The target is 6-carboxy-5,6,7,8-tetrahydropterin synthase from Acidobacteriota.

Target sequence: MKETSDKYKFEAAVQRPLSIVFRHPNGAWEGHDYLIEVVTERQGLDSFDVVMDFRELESHLDALLDPFRGKLLSDSGINDPIELAQHLARELEKQVPPPAQIKEINLIDGHQQRLTYRVGRG

Starting minibinder sequence: NKKALPMTPKAEEVLYKALIALIKEKGHPPHVVKILAYPDRFIVDVFFSGEPGPDQIIILAEDAQ

A model of the two together, with the target as the first chain:
Amino acid sequence: MKETSDKYKFEAAVQRPLSIVFRHPNGAWEGHDYLIEVVTERQGLDSFDVVMDFRELESHLDALLDPFRGKLLSDSGINDPIELAQHLARELEKQVPPPAQIKEINLIDGHQQRLTYRVGRG
Amino acid sequence: NKKALPMTPKAEEVLYKALIALIKEKGHPPHVVKILAYPDRFIVDVFFSGEPGPDQIIILAEDAQ
């Protein structure tokens, strides 16, 4: 199984809801009910590691999102949704075991609007 | 609010059988396999070069036990 799958890039994703409110530089208030999607990537698939990645990833994401619930983004020193995505990617990377890594964070608004932060690897 | 479905050895077996069948149908390997875990299913998007969108495999929790 894993020898055959070593040729493929696998992505593993989990989604968790987060409602945010932030202030635009123009002074307007903006609110979103996002579905936050975390996408990890790796070469190959290992059955045990993949199982841990989904549940562990979901748990780490929830733990990171909890402090933002019921607050303005700015209360946490984060000014906009892209900064939120960058923060999530940095913190989640600490928890994702090699060879997996964070590919991107997607902020999904339910009317086919999506904002993607793709992690730069150089 | 429910936790994501775990990728058990059974779920992996079901996925690989479906993936192999899809690859045989296409005649070439995919370049990306994306697995999205929900509490009751996996939605697996399989991306082949030159196609406008992915082919989708759905693995229900009951079939992954």

All structures and binding changes here are a model's predictions, not measurements.

The first candidate is K3R+E12L. My guess, from the prediction, is that it greatly strengthens binding. The starting design has no reliable placement on the target, whereas this one docks. Binder Arg3, in a loop, lies against target Arg55; despite their like charges, arginines can stack their flat ends. Binder Leu12, in the first helix, makes no lasting contact, so the contacts leave its role unexplained. Both mutations carry forward.

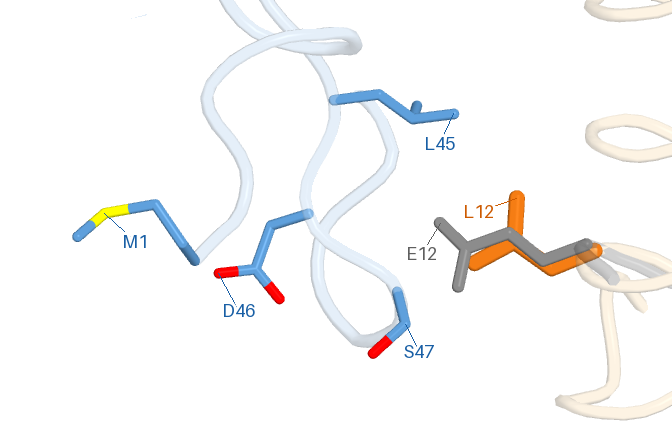
E12L is shown with the old side chain gray, the new one orange, and target Met1, Leu45, Asp46 and Ser47 blue. Here and below, any dashes link polar atoms that lie close in one sampled model; the text follows the consensus of the predictions, so the two can differ.

Next comes A4E+P6E+K34I+L60E. All told, this variant is predicted to bind far more weakly than the best design so far. It has no dependable pose. Binder Ala4 and Pro6 previously rested on target Phe54 and Arg55, respectively, and binder Lys34 formed a salt bridge with target Glu37. Removing that positive charge while adding three glutamates may be costly beside the target's acidic residues.

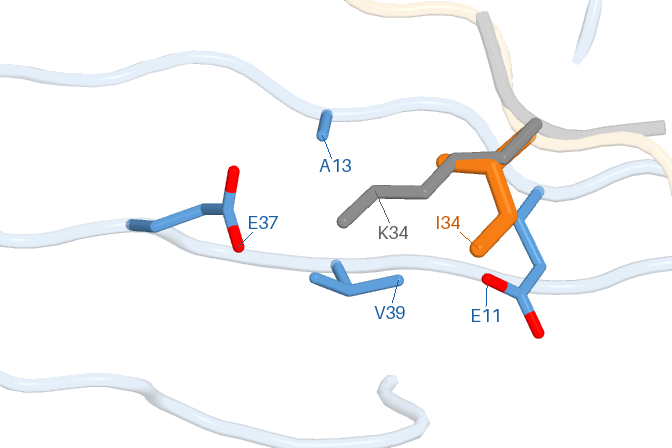
K34I is overlaid on the earlier pose, beside target Glu11, Ala13, Glu37 and Val39.

Per the model, I35L+L36I probably impairs recognition severely. Binder residue 35, in the first strand, keeps its backbone hydrogen bonds to target Glu11 and Ala13 and still meets Phe54. However, binder Leu36 covered target Ala13, Val14 and Gln15, while Ile36 only grazes Ala13 and Glu37. Branching closer to the backbone may spoil that fit. A new hydrogen bond from binder Arg3 to target Ser59 does not rescue the candidate.

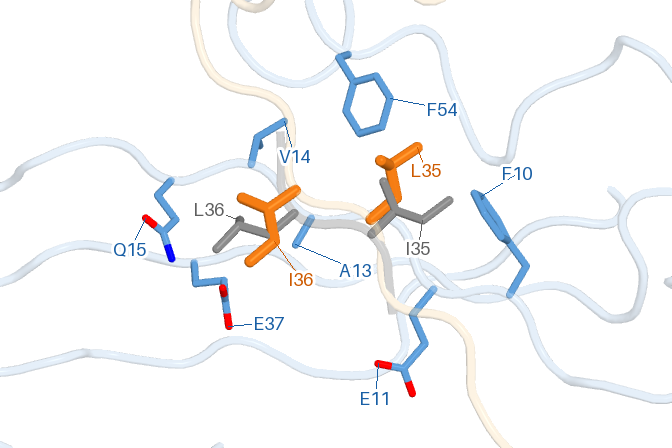
I35L+L36I is shown with target Phe10, Ala13, Val14, Gln15 and Phe54.

For K2P+Y16E+H31E+Y38L, my reading of the prediction is that binding strengthens. Binder Pro2 gains a backbone hydrogen bond to target Arg16. In the helix, binder Tyr16 lay against target Leu45; Glu16 instead rests on target Met1 and hydrogen-bonds to its backbone. Binder Glu31 only brushes target Lys9, as histidine did. The new bonds may outweigh two losses: binder Tyr38's hydrogen bond to target Gln15, and binder Ala4's packing against target Phe54. All four mutations carry forward.

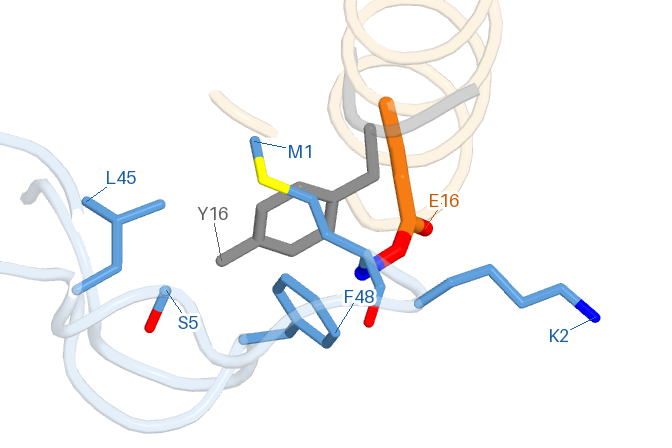
Y16E is shown with target Met1, Lys2, Ser5, Leu45 and Phe48.

Taken together, E16L+V33E+I35Y+A37Y is expected to bind much more weakly than the new best design so far. The model cannot place it reliably. Binder Val33, Ile35 and Ala37 normally pair their backbones with the target strand from Lys9 to Ala13, their side chains meeting target Phe10 or Phe54. A charge and two bulky rings plausibly disrupt this nonpolar seam. Binder Leu16 also lacks a side chain able to hydrogen-bond to target Met1.

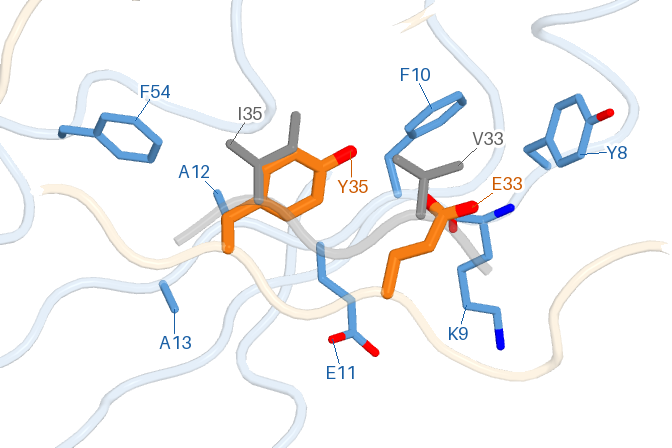
I35Y+V33E is shown with target Tyr8 through Ala13 and Phe54.

According to the model, E16H+L19A probably impairs recognition. Binder His16 gives up glutamate's hold on target Met1 and only skims Asp49, while binder Ile23 loses its packing against target Tyr8. Binder position 19 has no steady target contact with either side chain, so any effect of shortening it may come through the seating of the helix.

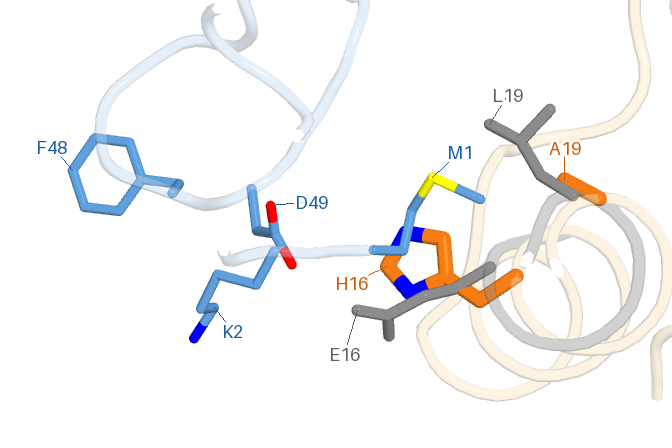
E16H+L19A is shown with target Met1, Lys2, Phe48 and Asp49.

My guess is that L12V+P30L+V32D+A37W sharply weakens predicted binding. No convincing pose remains. In the best design so far, binder Leu12 now reaches target Phe48, binder Pro30 sits on target Tyr8, and binder Val32 lies across target Lys9 and Glu11. Aspartate could repel that glutamate, and tryptophan may be too large for the space binder Ala37 occupies beside target Phe54.

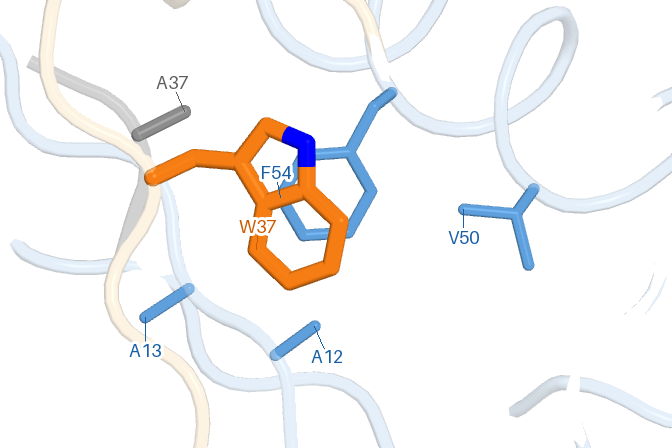
A37W is shown with target Ala12, Ala13, Val50 and Phe54.

On balance, the R3E+I35L variant is modelled as binding more weakly. Binder Glu3 turns a like-charge pairing with target Arg55 into a salt bridge, and binder Ala4 gains contact with target Glu58. Meanwhile, binder Leu35 keeps its backbone bonds but loses target Phe54. That lost packing may outweigh the gains, though the two mutations are not separated here. An added salt bridge does not guarantee a better design.

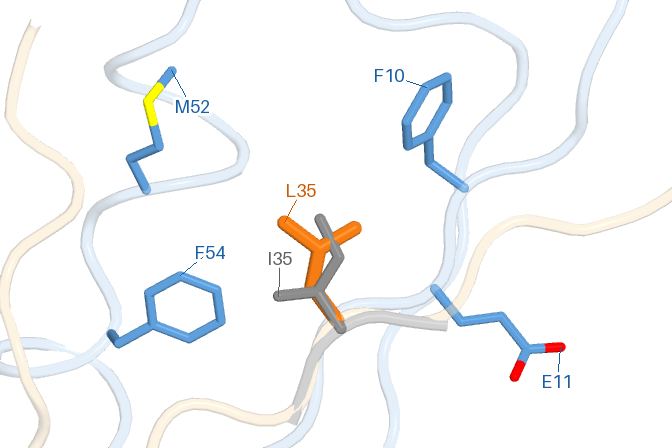
I35L is shown with target Phe10, Glu11, Met52 and Phe54.

Per the model, P2Y+A4I+L19Q+P29I probably harms recognition greatly. The binder's placement becomes uncertain. Its Pro2 and Ala4 had made backbone hydrogen bonds, the first to target Arg16 and the second to Arg55 and Glu58, while binder Pro29 leaned on target Tyr8. Replacing two prolines may loosen these loops, and isoleucine may crowd the alanine's site. Binder Leu19 had no steady contact to lose.

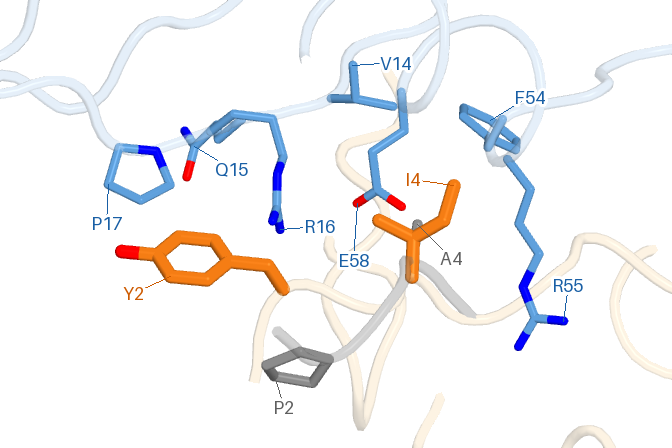
A4I+P2Y is overlaid on the earlier pose, near target Arg16, Phe54, Arg55 and Glu58.

With I20M+K34Y+L36W+A37Y, I expect from the prediction that binding weakens greatly. No trustworthy pose emerges. Three large aromatic residues enter the binder's pairing strand, removing the charge that bridged to target Glu37 and replacing the side chains that fitted against target Val14 and Phe54. Crowding is a plausible cause. Binder Ile20, in the helix, had only a glancing contact with target Met1.

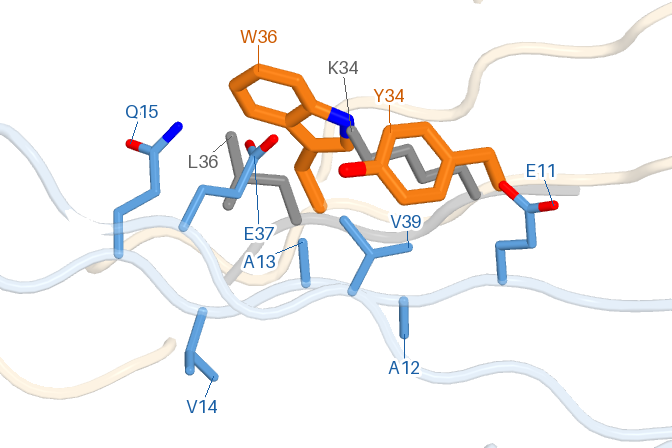
K34Y+L36W is shown with target Glu11 through Gln15, Glu37 and Val39.

All told, the P2E+V32T variant is predicted to bind about as well as the best design so far. Binder Glu2 retains the backbone hydrogen bond to target Arg16, so that bond does not require proline. Binder Thr32, similar in shape to valine, still rests on target Glu11, though no longer on Lys9. Neither mutation is kept.

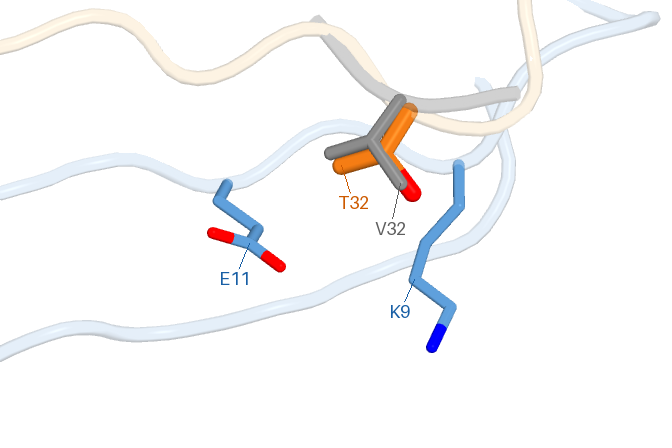
V32T is shown with target Lys9 and Glu11.

The model suggests that P2W+V33Y+I35F+A37V badly impairs recognition. It finds no settled arrangement for the pair. Binder positions 33, 35 and 37 all grow where they face target Phe10 and Phe54. Extra bulk could hold the backbones too far apart to pair, even with largely nonpolar side chains. Any effect of binder Trp2 on the bond to target Arg16 is unresolved.

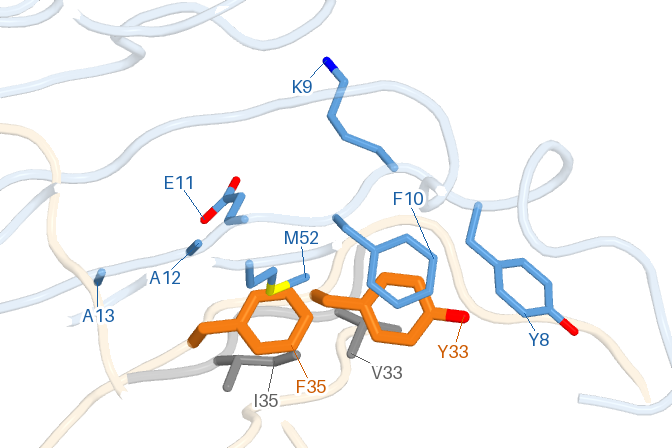
I35F+V33Y is overlaid on the earlier pose, beside target Tyr8 through Ala13 and Met52.

My guess for R3Q+E16M+V33L+L36K is much weaker binding, as computed. The candidate lacks a reliable pose. Its mutations alter the binder residues touching target Arg55, Met1, Phe10 and the Ala13 to Gln15 stretch, respectively. Charged lysine may be a poor substitute for leucine's nonpolar packing, but any of the four could contribute.

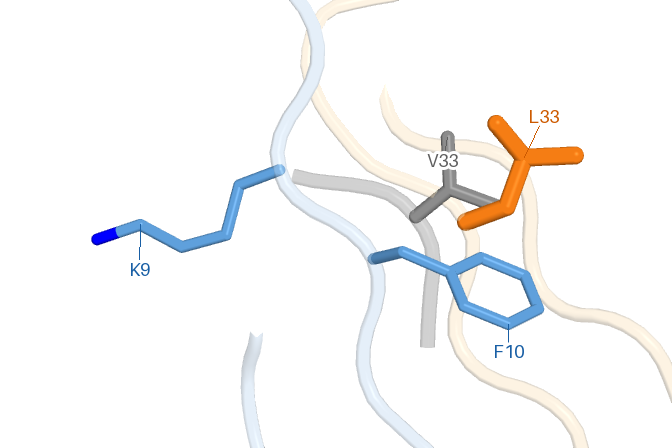
V33L is shown with target Lys9 and Phe10.

Overall, the R3Q+V33Q variant is predicted to bind far more weakly. It too cannot be docked with confidence. Binder Val33 suits a strand and offers target Phe10 a compact nonpolar surface, which longer, polar glutamine may not match. However, this candidate shares R3Q with the previous one, so losing the arginine beside target Arg55 could also matter.

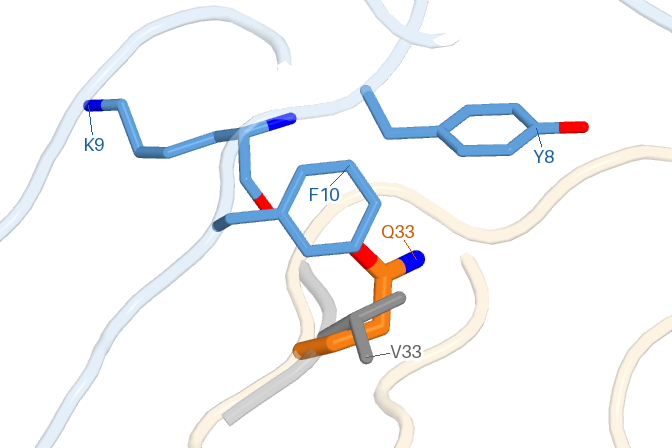
V33Q is overlaid on the earlier pose, beside target Tyr8, Lys9 and Phe10.

Per the model, N1Y+P2I probably leaves recognition about the same. Binder Asn1 and Pro2 both hydrogen-bonded to target Arg16. Now Tyr1 lies against that arginine, while binder Ile2 lightly brushes it and target Glu58. Aromatic packing may make up for the lost bonds. The best design so far stays unchanged.

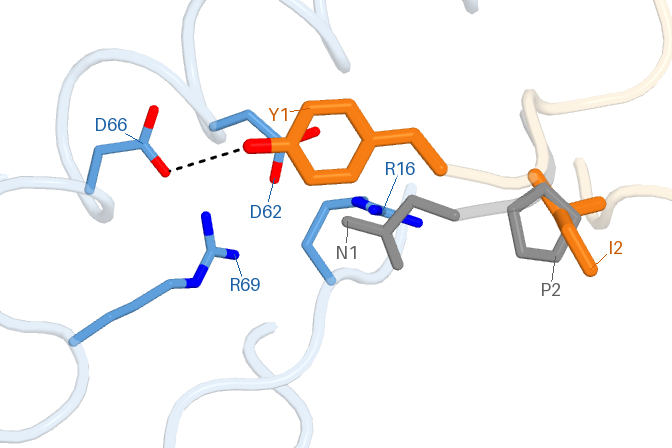
N1Y+P2I is shown with target Arg16, Asp62, Asp66 and Arg69.

My reading of the model is that I35V+L36R greatly weakens binding. Binder Val35 preserves both the backbone pairing and the contact with target Phe54. Binder Arg36 meets only target Ala13, losing Val14 and Gln15. This echoes I35L+L36I and suggests that leucine's broad packing matters, although both candidates also change position 35.

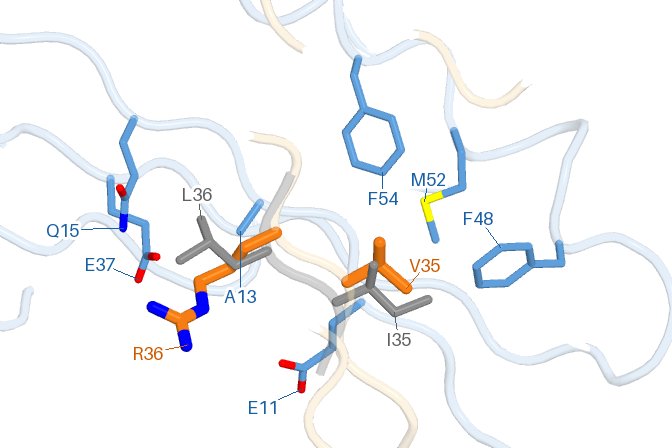
I35V+L36R is shown with target Glu11, Ala13, Gln15, Glu37 and Phe54.

The best design overall is K2P+K3R+E12L+Y16E+H31E+Y38L, which has a confidently modelled interface and is predicted to bind far better than the start.

Final sequence: NPRALPMTPKALEVLEKALIALIKEKGHPPEVVKILALPDRFIVDVFFSGEPGPDQIIILAEDAQ

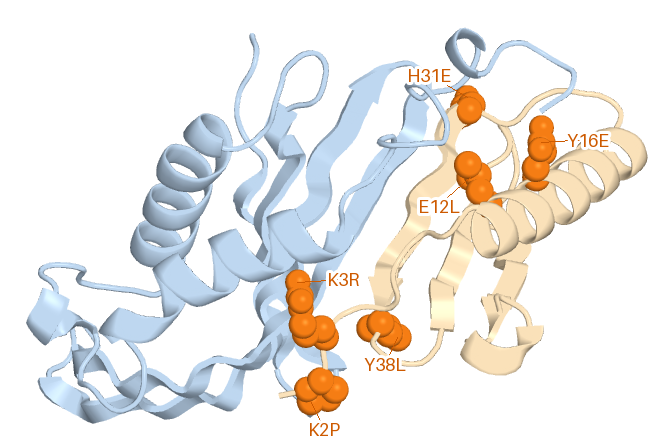
The final complex is shown with the target pale blue, the binder pale orange and the mutated side chains as orange spheres.

Against this target, the predictions favor a binder strand whose positions 33, 35 and 37 pair with the backbone of target Lys9, Glu11 and Ala13. These positions appear to need modest, nonpolar side chains: Val33 against target Phe10, and Ile35 and Ala37 against target Phe54, which binder Met7 and Phe42 also touch. On the strand's other face, the favored residues are Lys34, bridging to target Glu37, and Leu36, covering target Ala13 to Gln15.

Around that core, the favored binder sets Arg3 against target Arg55, Leu12 against target Phe48, and Ile23, Pro29 and Pro30 against target Tyr8, with binder Glu16 accepting a hydrogen bond from target Met1. Binder positions 1 and 2 tolerate some variety, and position 32 accepts threonine. Because the mutations come in groups, individual preferences remain inferences. The predictions argue most consistently against bulky or polar residues on the strand's phenylalanine-facing side, and against replacing binder Ile35 or Leu36, even with close chemical relatives.